The target is pyridoxamine 5'-phosphate oxidase from Salinicoccus.

Target sequence: METKKLMDEIDLILHTSKVGTMSTSSSPTVSEYMTYYIKDYALYTETEKNSPIISGIEHNPLVQITLGSDEQSDNHLEIMGETEVVTDREIIDWLAQEKGPLTVAADMVMLKIMALKVKLVGE

Starting nanobody (VHH), numbered sequentially along the chain: QLQLVESGGGLVQAGGSLRLSCTASGSADEMGWFRQGPGKEREFVAVIDVADGTTYYVDSVKGRFTISRDNAKNTLYLQMNSLKSEDTAVYYCAAIENGDTLIIYWGKGTRVTVSS

Folding the sequences together gives this model.
């Protein structure tokens, strides 16, 4: 069944590909490589509070994420998502555990991305 | 960009009914409902084939939930009857395009809380 195959492939890429780009929908477009963590079917990442990404999403919270686009992969995901800044202490503490204590700095901002569109792209 | 907007969520007592709506800005090959309960993975609930109207349901909702679509309004519905506390979740509308590549569009969800 095509739908199940698509969902299985999406799950595979999400579980095996932790790094991808985030591009803002602002003008000009800003792009950064990000590490993503999955919790409760949302993507989480962090960047510096002075990153151009933060300025971009303040005006337009929509972002484009490319995940799994390595040189040897046949498939990757193109995800359009809506971002928000995470202030929930429990979620922040969870990310600190995932990254280790030394990687969570006061100058970092955590973002939650809810996927609105997921496209499975083949070679 | 196909957009999906859910509505109709709320607080309801066990045994009660709710009807969820999802308005789509365009057409798709299939449309459906998924849900994510507290601390759980998002799970399939129901899907309808837009062209022929064929429906499928997860076993836990068969006989209680009915998926339907109003083609003229481009609106998907989920009639939920005999609600149980385990039906508490955020319900997401989904649209699926199945052409040369597979694309899934998601709504932002509407919360349903079933109290005892």

All structures and binding effects here are computational predictions, with no experimental measurements behind them.

The binder's I103 rests against the target's K117 and K119. What does the substitution I103W do?

The variant ranks far lower than the starting design, which remains the incumbent, the best design so far. The complex cannot be modelled reliably, so there are no new contacts to interpret. Tryptophan may be the wrong shape for this position.

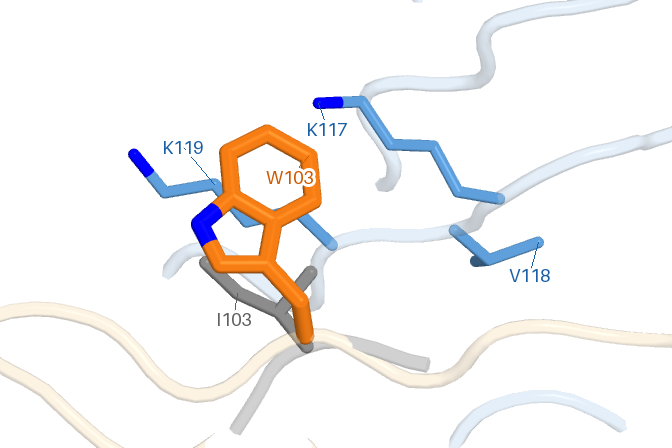
I103W near target K117, V118 and K119, with the old side chain in gray, the new one in orange and target residues in blue. These views use one predicted model apiece and draw its polar contacts as dashes; some don't hold up in repeat predictions, and the text doesn't count them.

How does I103L fare, putting an isomer of isoleucine beside the same target lysines?

It is predicted to bind far more weakly, and the starting design stays. Again no dependable binding arrangement emerges. Leucine matches isoleucine in size but branches one carbon farther from the backbone, which suggests that shape matters here.

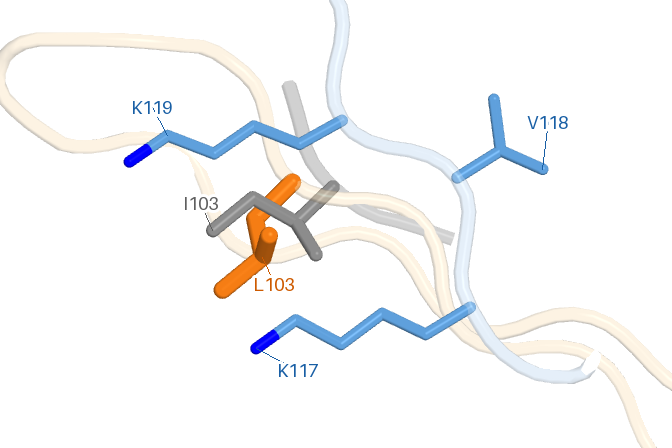
I103L beside target K117, V118 and K119.

The binder's Y105 lies against target K117. What follows from enlarging its ring with Y105W?

The ranking is essentially unchanged, so tyrosine is kept. W105 also contacts K117, and either flat ring can probably cover the hydrocarbon stem of that lysine.

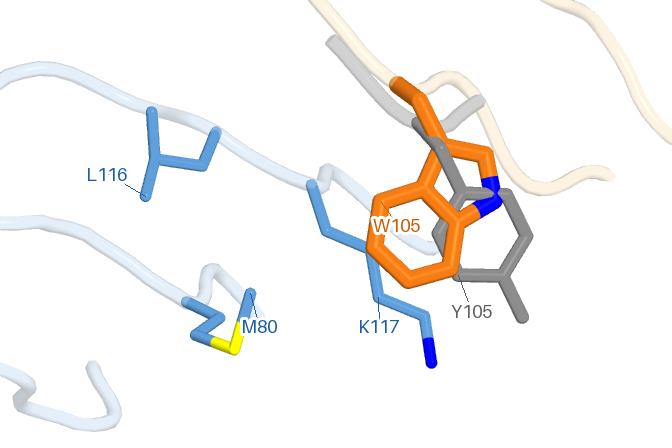
Y105W with target M80, L116 and K117.

The binder's L102 touches target L6 and shares a backbone hydrogen bond with target L120. What is the effect of L102P?

The modelled interaction gets much stronger, and this variant becomes the incumbent. P102 keeps both interactions, since proline lacks an amide hydrogen but can still accept a bond through its carbonyl. Elsewhere, binder Q36 loses contact with target Y41. These contacts do not explain the gain; proline's ring may hold the backbone in a shape suited to pairing with the target.

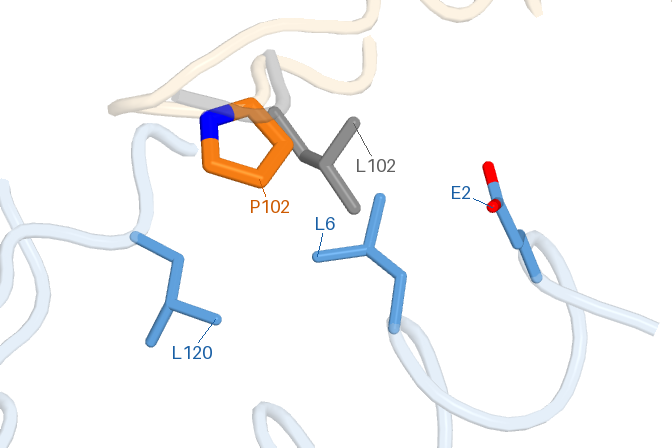
L102P with target E2, L6 and L120.

In this incumbent, I104 sits against L6, M7 and I10 of a target helix, its backbone hydrogen-bonded to that of target V118. How does I104F compare?

It ranks far lower and is set aside. F104 retains those interactions and also reaches target T3, while binder W106 gains contact with target V118 and binder F44 loses target M1. The larger ring may push against the helix and disturb the surrounding fit.

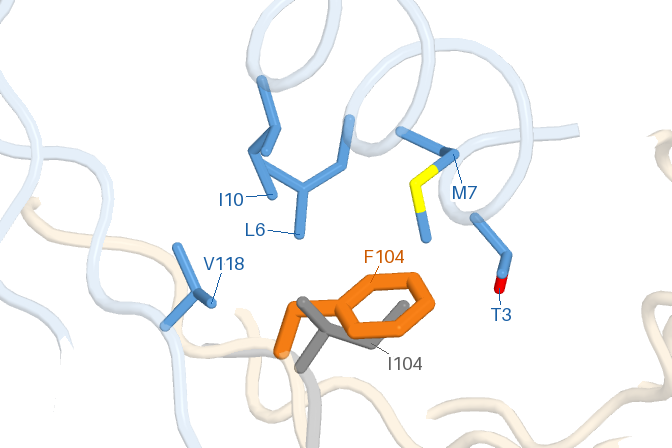
I104F among target T3, L6, M7, I10 and V118.

With P102 in place, binder I103 still contacts target K117 and K119. What does I103W do in this setting?

Predicted binding is far weaker, and the incumbent holds. This time the complex can be modelled: W103 touches target E78, K117, V118 and K119. Binder W106 also gains V118, but binder Q1 leaves target M80. The indole's wider reach apparently fails to make up for a poorer fit.

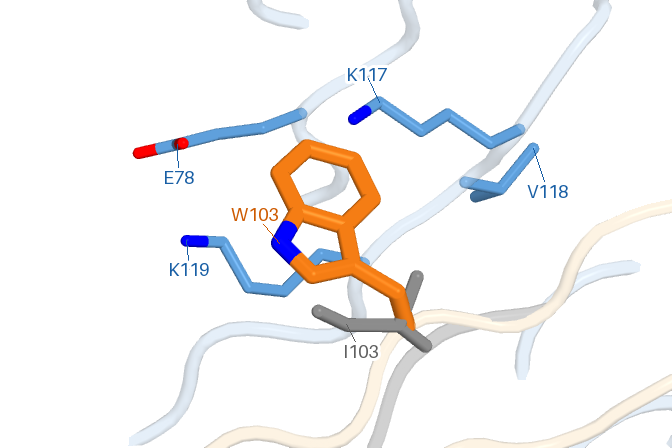
I103W with target E78, K117, V118 and K119.

What if I103Y places a phenol ring where isoleucine meets target K117 and K119?

The modelled interaction gets much weaker, so I103 stays. Y103 touches both lysines, and binder T101 gains contact with target V121, so lost contacts are not the explanation. One possibility is that isoleucine, which branches at its beta carbon, better favors the extended backbone needed alongside the target strand.

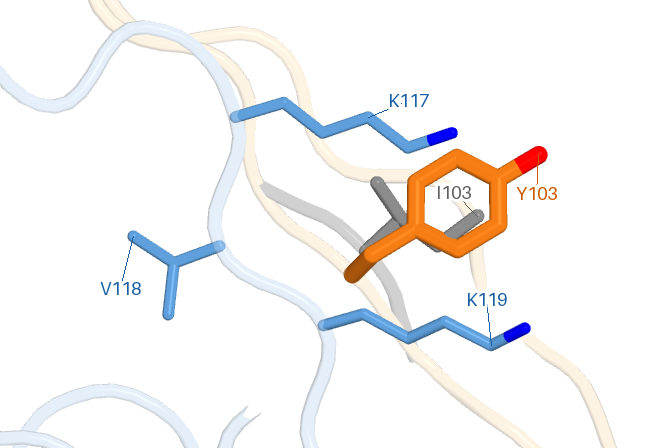
I103Y next to target K117, V118 and K119.

How does I103L, at the same site against target K117 and K119, fare now that its neighbor is proline?

This variant ranks far below the incumbent and is dropped. L103 contacts the same lysines. With size and contact partners preserved, the loss of beta branching is a plausible cause.

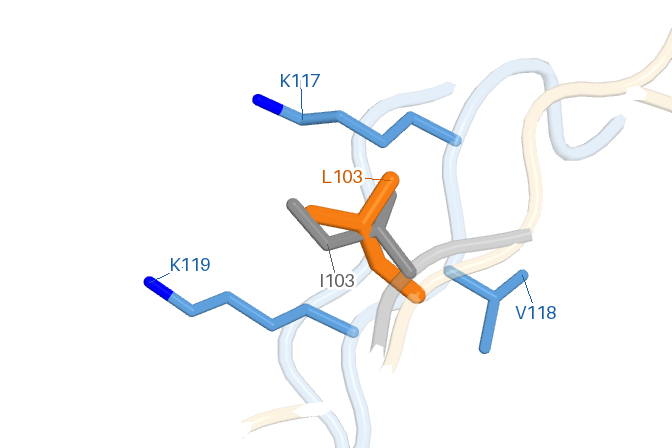
I103L shown with target K117, V118 and K119.

Binder I104 faces target L6, M7 and I10. What happens when I104M gives it an unbranched, flexible side chain?

The variant is predicted to bind more weakly, and isoleucine is retained. M104 keeps the helix contacts and the backbone bond to target V118. Binder Q36 gains a hydrogen bond to target D40, while binder F44 loses target M1. Methionine may fill the space less snugly and give up more freedom on binding.

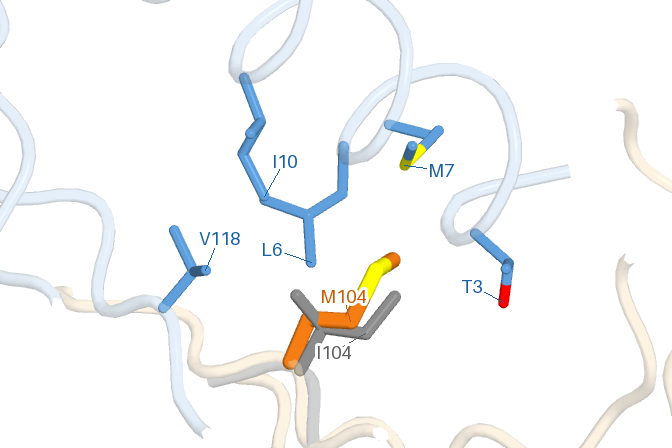
I104M among target T3, L6, M7, I10 and V118.

Binder P102 contacts target L6 and bonds to the backbone of target L120. Where does P102A rank?

It ranks lower, so proline stays. A102 makes the same interactions, leaving the difference unexplained by contacts. The result fits the idea that proline contributes backbone restraint, which a merely small residue cannot supply.

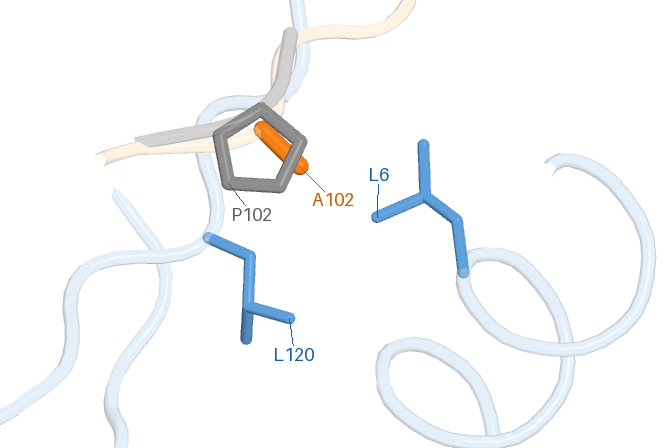
P102A with target L6 and L120.

What comes of Y105I, which exchanges the binder's ring against target K117 for a branched aliphatic group?

The modelled interaction gets weaker, and Y105 remains. I105 still touches K117, although binder F44 loses contact with target M1. Since tryptophan is tolerated here, a broad aromatic face probably matters more at this position than beta branching.

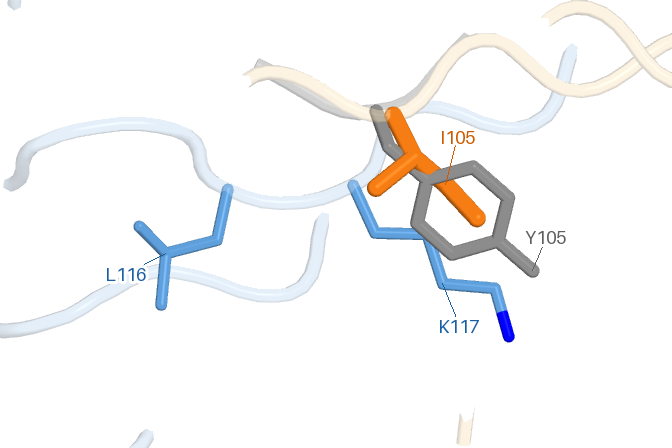
Y105I beside target L116 and K117.

Binder E30 forms a hydrogen bond with target T3. What does removing its charge through E30Q do?

Predicted binding stays about the same, and the incumbent keeps E30. Q30 also bonds to T3, suggesting that a neutral polar partner serves this threonine as well as a charged one.

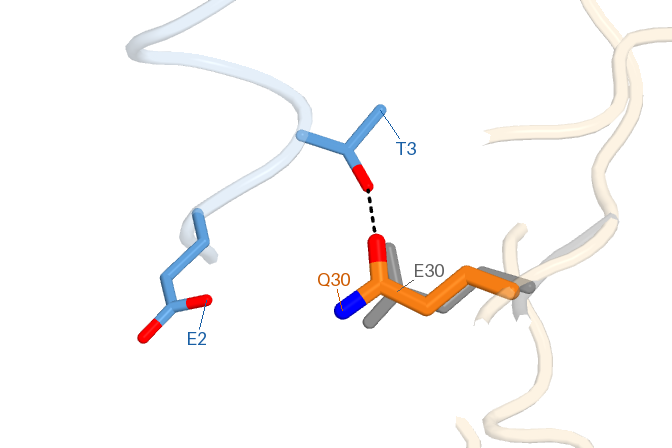
E30Q near target E2 and T3.

How does I104Y fare where the binder's isoleucine meets target L6, M7 and I10?

It ranks far lower and is not carried forward. No trustworthy model of the complex results, so its contacts are unknown. Tyrosine probably shares phenylalanine's problem of bulk while also bringing a hydroxyl into a nonpolar site.

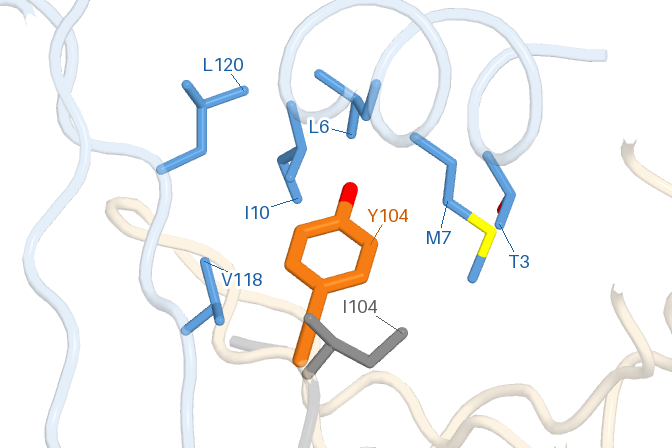
I104Y with target T3, L6, M7, I10, V118 and L120.

In the incumbent, T101 leans on target K119. What is the result of T101N?

The variant is predicted to bind more tightly and becomes the incumbent, now carrying T101N+L102P. N101 keeps K119, touches target V121 and forms a hydrogen bond to the backbone of target G122. Its longer amide side chain seems to extend the interface to the end of the target strand.

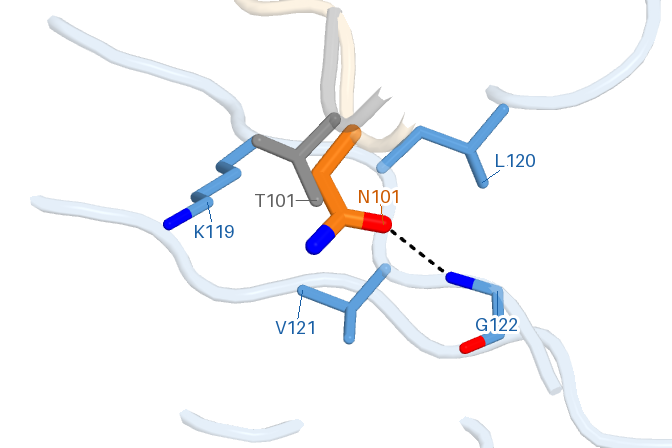
T101N alongside target K119, L120, V121 and G122.

Binder P102 now rests against target L6 and L120 and has its backbone bond to the latter. How does P102Y change things?

The modelled interaction becomes far weaker, and proline is kept. Y102 preserves the L6 contact and the hydrogen bond but no longer nestles against L120. Both that fit and proline's restraint may matter, consistent with leucine and alanine also ranking below proline.

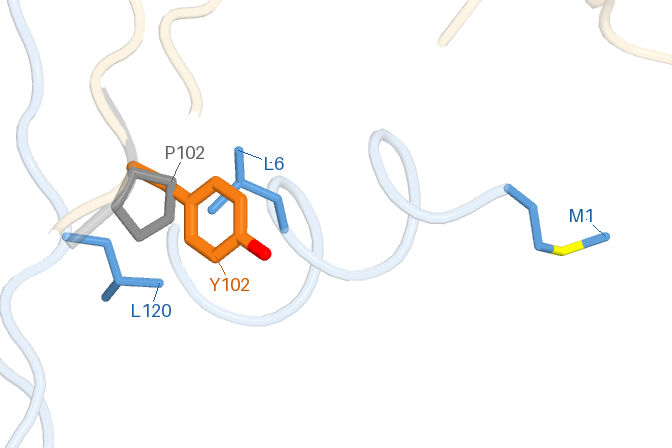
P102Y with target M1, L6 and L120.

What happens when I103V trims a carbon from the binder side chain facing target K117 and K119?

The variant ranks about level with the incumbent, which retains I103. V103 touches both lysines, and binder W106 gains contact with target L116. Valine shares isoleucine's beta branch, supporting the inference that branching counts for more here than exact size.

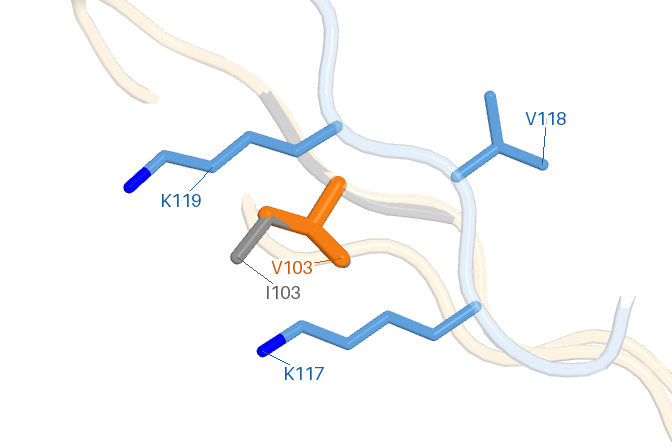
I103V beside target K117, V118 and K119.

Binder N98 has no consistent contact with the target. What does N98F do?

The modelled interaction gets stronger, making N98F+T101N+L102P the incumbent. F98 lies against target E2 and T3 at the start of the helix, and binder W106 gains contact with target L116. The ring probably covers the nonpolar portions of E2 and T3, a surface that asparagine leaves unused.

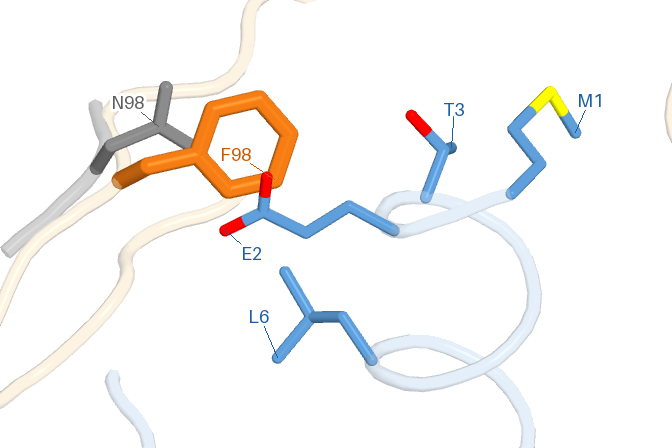
N98F near target M1, E2, T3 and L6.

In this incumbent, I103 continues to touch target K117 and K119. How does I103F compare?

It is predicted to bind more weakly, so the incumbent stands. F103 meets the same lysines, and the contacts offer no explanation. Like tryptophan, tyrosine and leucine, phenylalanine lacks the beta branch that this position appears to prefer.

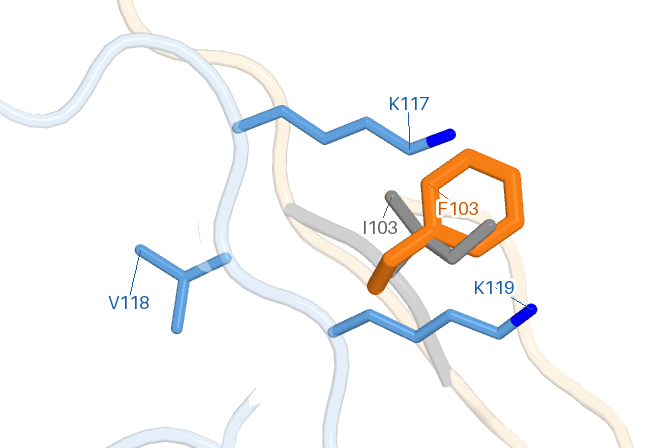
I103F with target K117, V118 and K119.

The best design overall is N98F+T101N+L102P, which ranks far higher than the starting design and has a confidently modelled interface.

Its sequence is: QLQLVESGGGLVQAGGSLRLSCTASGSADEMGWFRQGPGKEREFVAVIDVADGTTYYVDSVKGRFTISRDNAKNTLYLQMNSLKSEDTAVYYCAAIEFGDNPIIYWGKGTRVTVSS

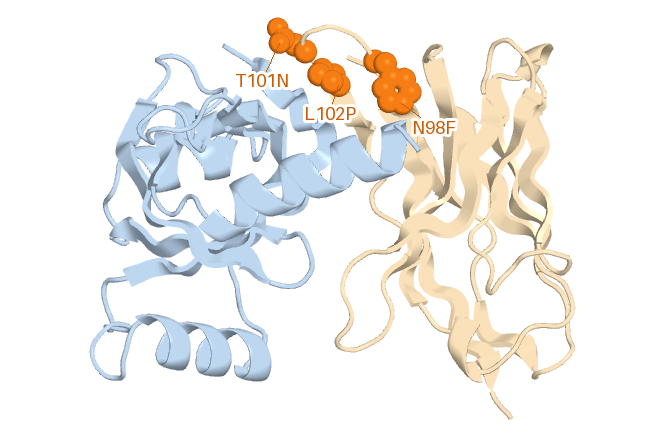
The whole final complex, with the target in pale blue, the binder in pale orange and side chains that differ from the start as orange spheres.

The predictions favor a binder that runs along the target's C-terminal strand while covering its N-terminal helix. Backbone hydrogen bonds join binder P102, I104 and W106 to target L120, V118 and L116, respectively. Along this stretch, the preferred binder side chains are proline at 102, beta-branched isoleucine or valine at 103, isoleucine at 104 against the nonpolar helix face, and an aromatic ring at 105 over target K117. Asparagine at binder 101 adds a bond at the strand's end, and phenylalanine at 98 covers the start of the helix. At binder 30, glutamate and glutamine serve about equally.

Other modelled contacts surround this core, though no substitution tests them. Binder F34 and W106 meet target M7, binder F44 and Y56 meet target M1, and binder Q36 and R42 engage the target's D40 and Y41 loop. Binder Q1 touches target M80, and binder K108 forms a salt bridge with target E82. Binder E41 sits near the similarly charged target D11, a possible liability.

The predictions disfavor aromatic rings or leucine at binder 103, aromatic rings or methionine at 104, isoleucine at 105, and replacing the proline at 102. At 103 and 104, a bulky side chain can touch more of the target and still rank far lower, so shape appears to matter more there than reach.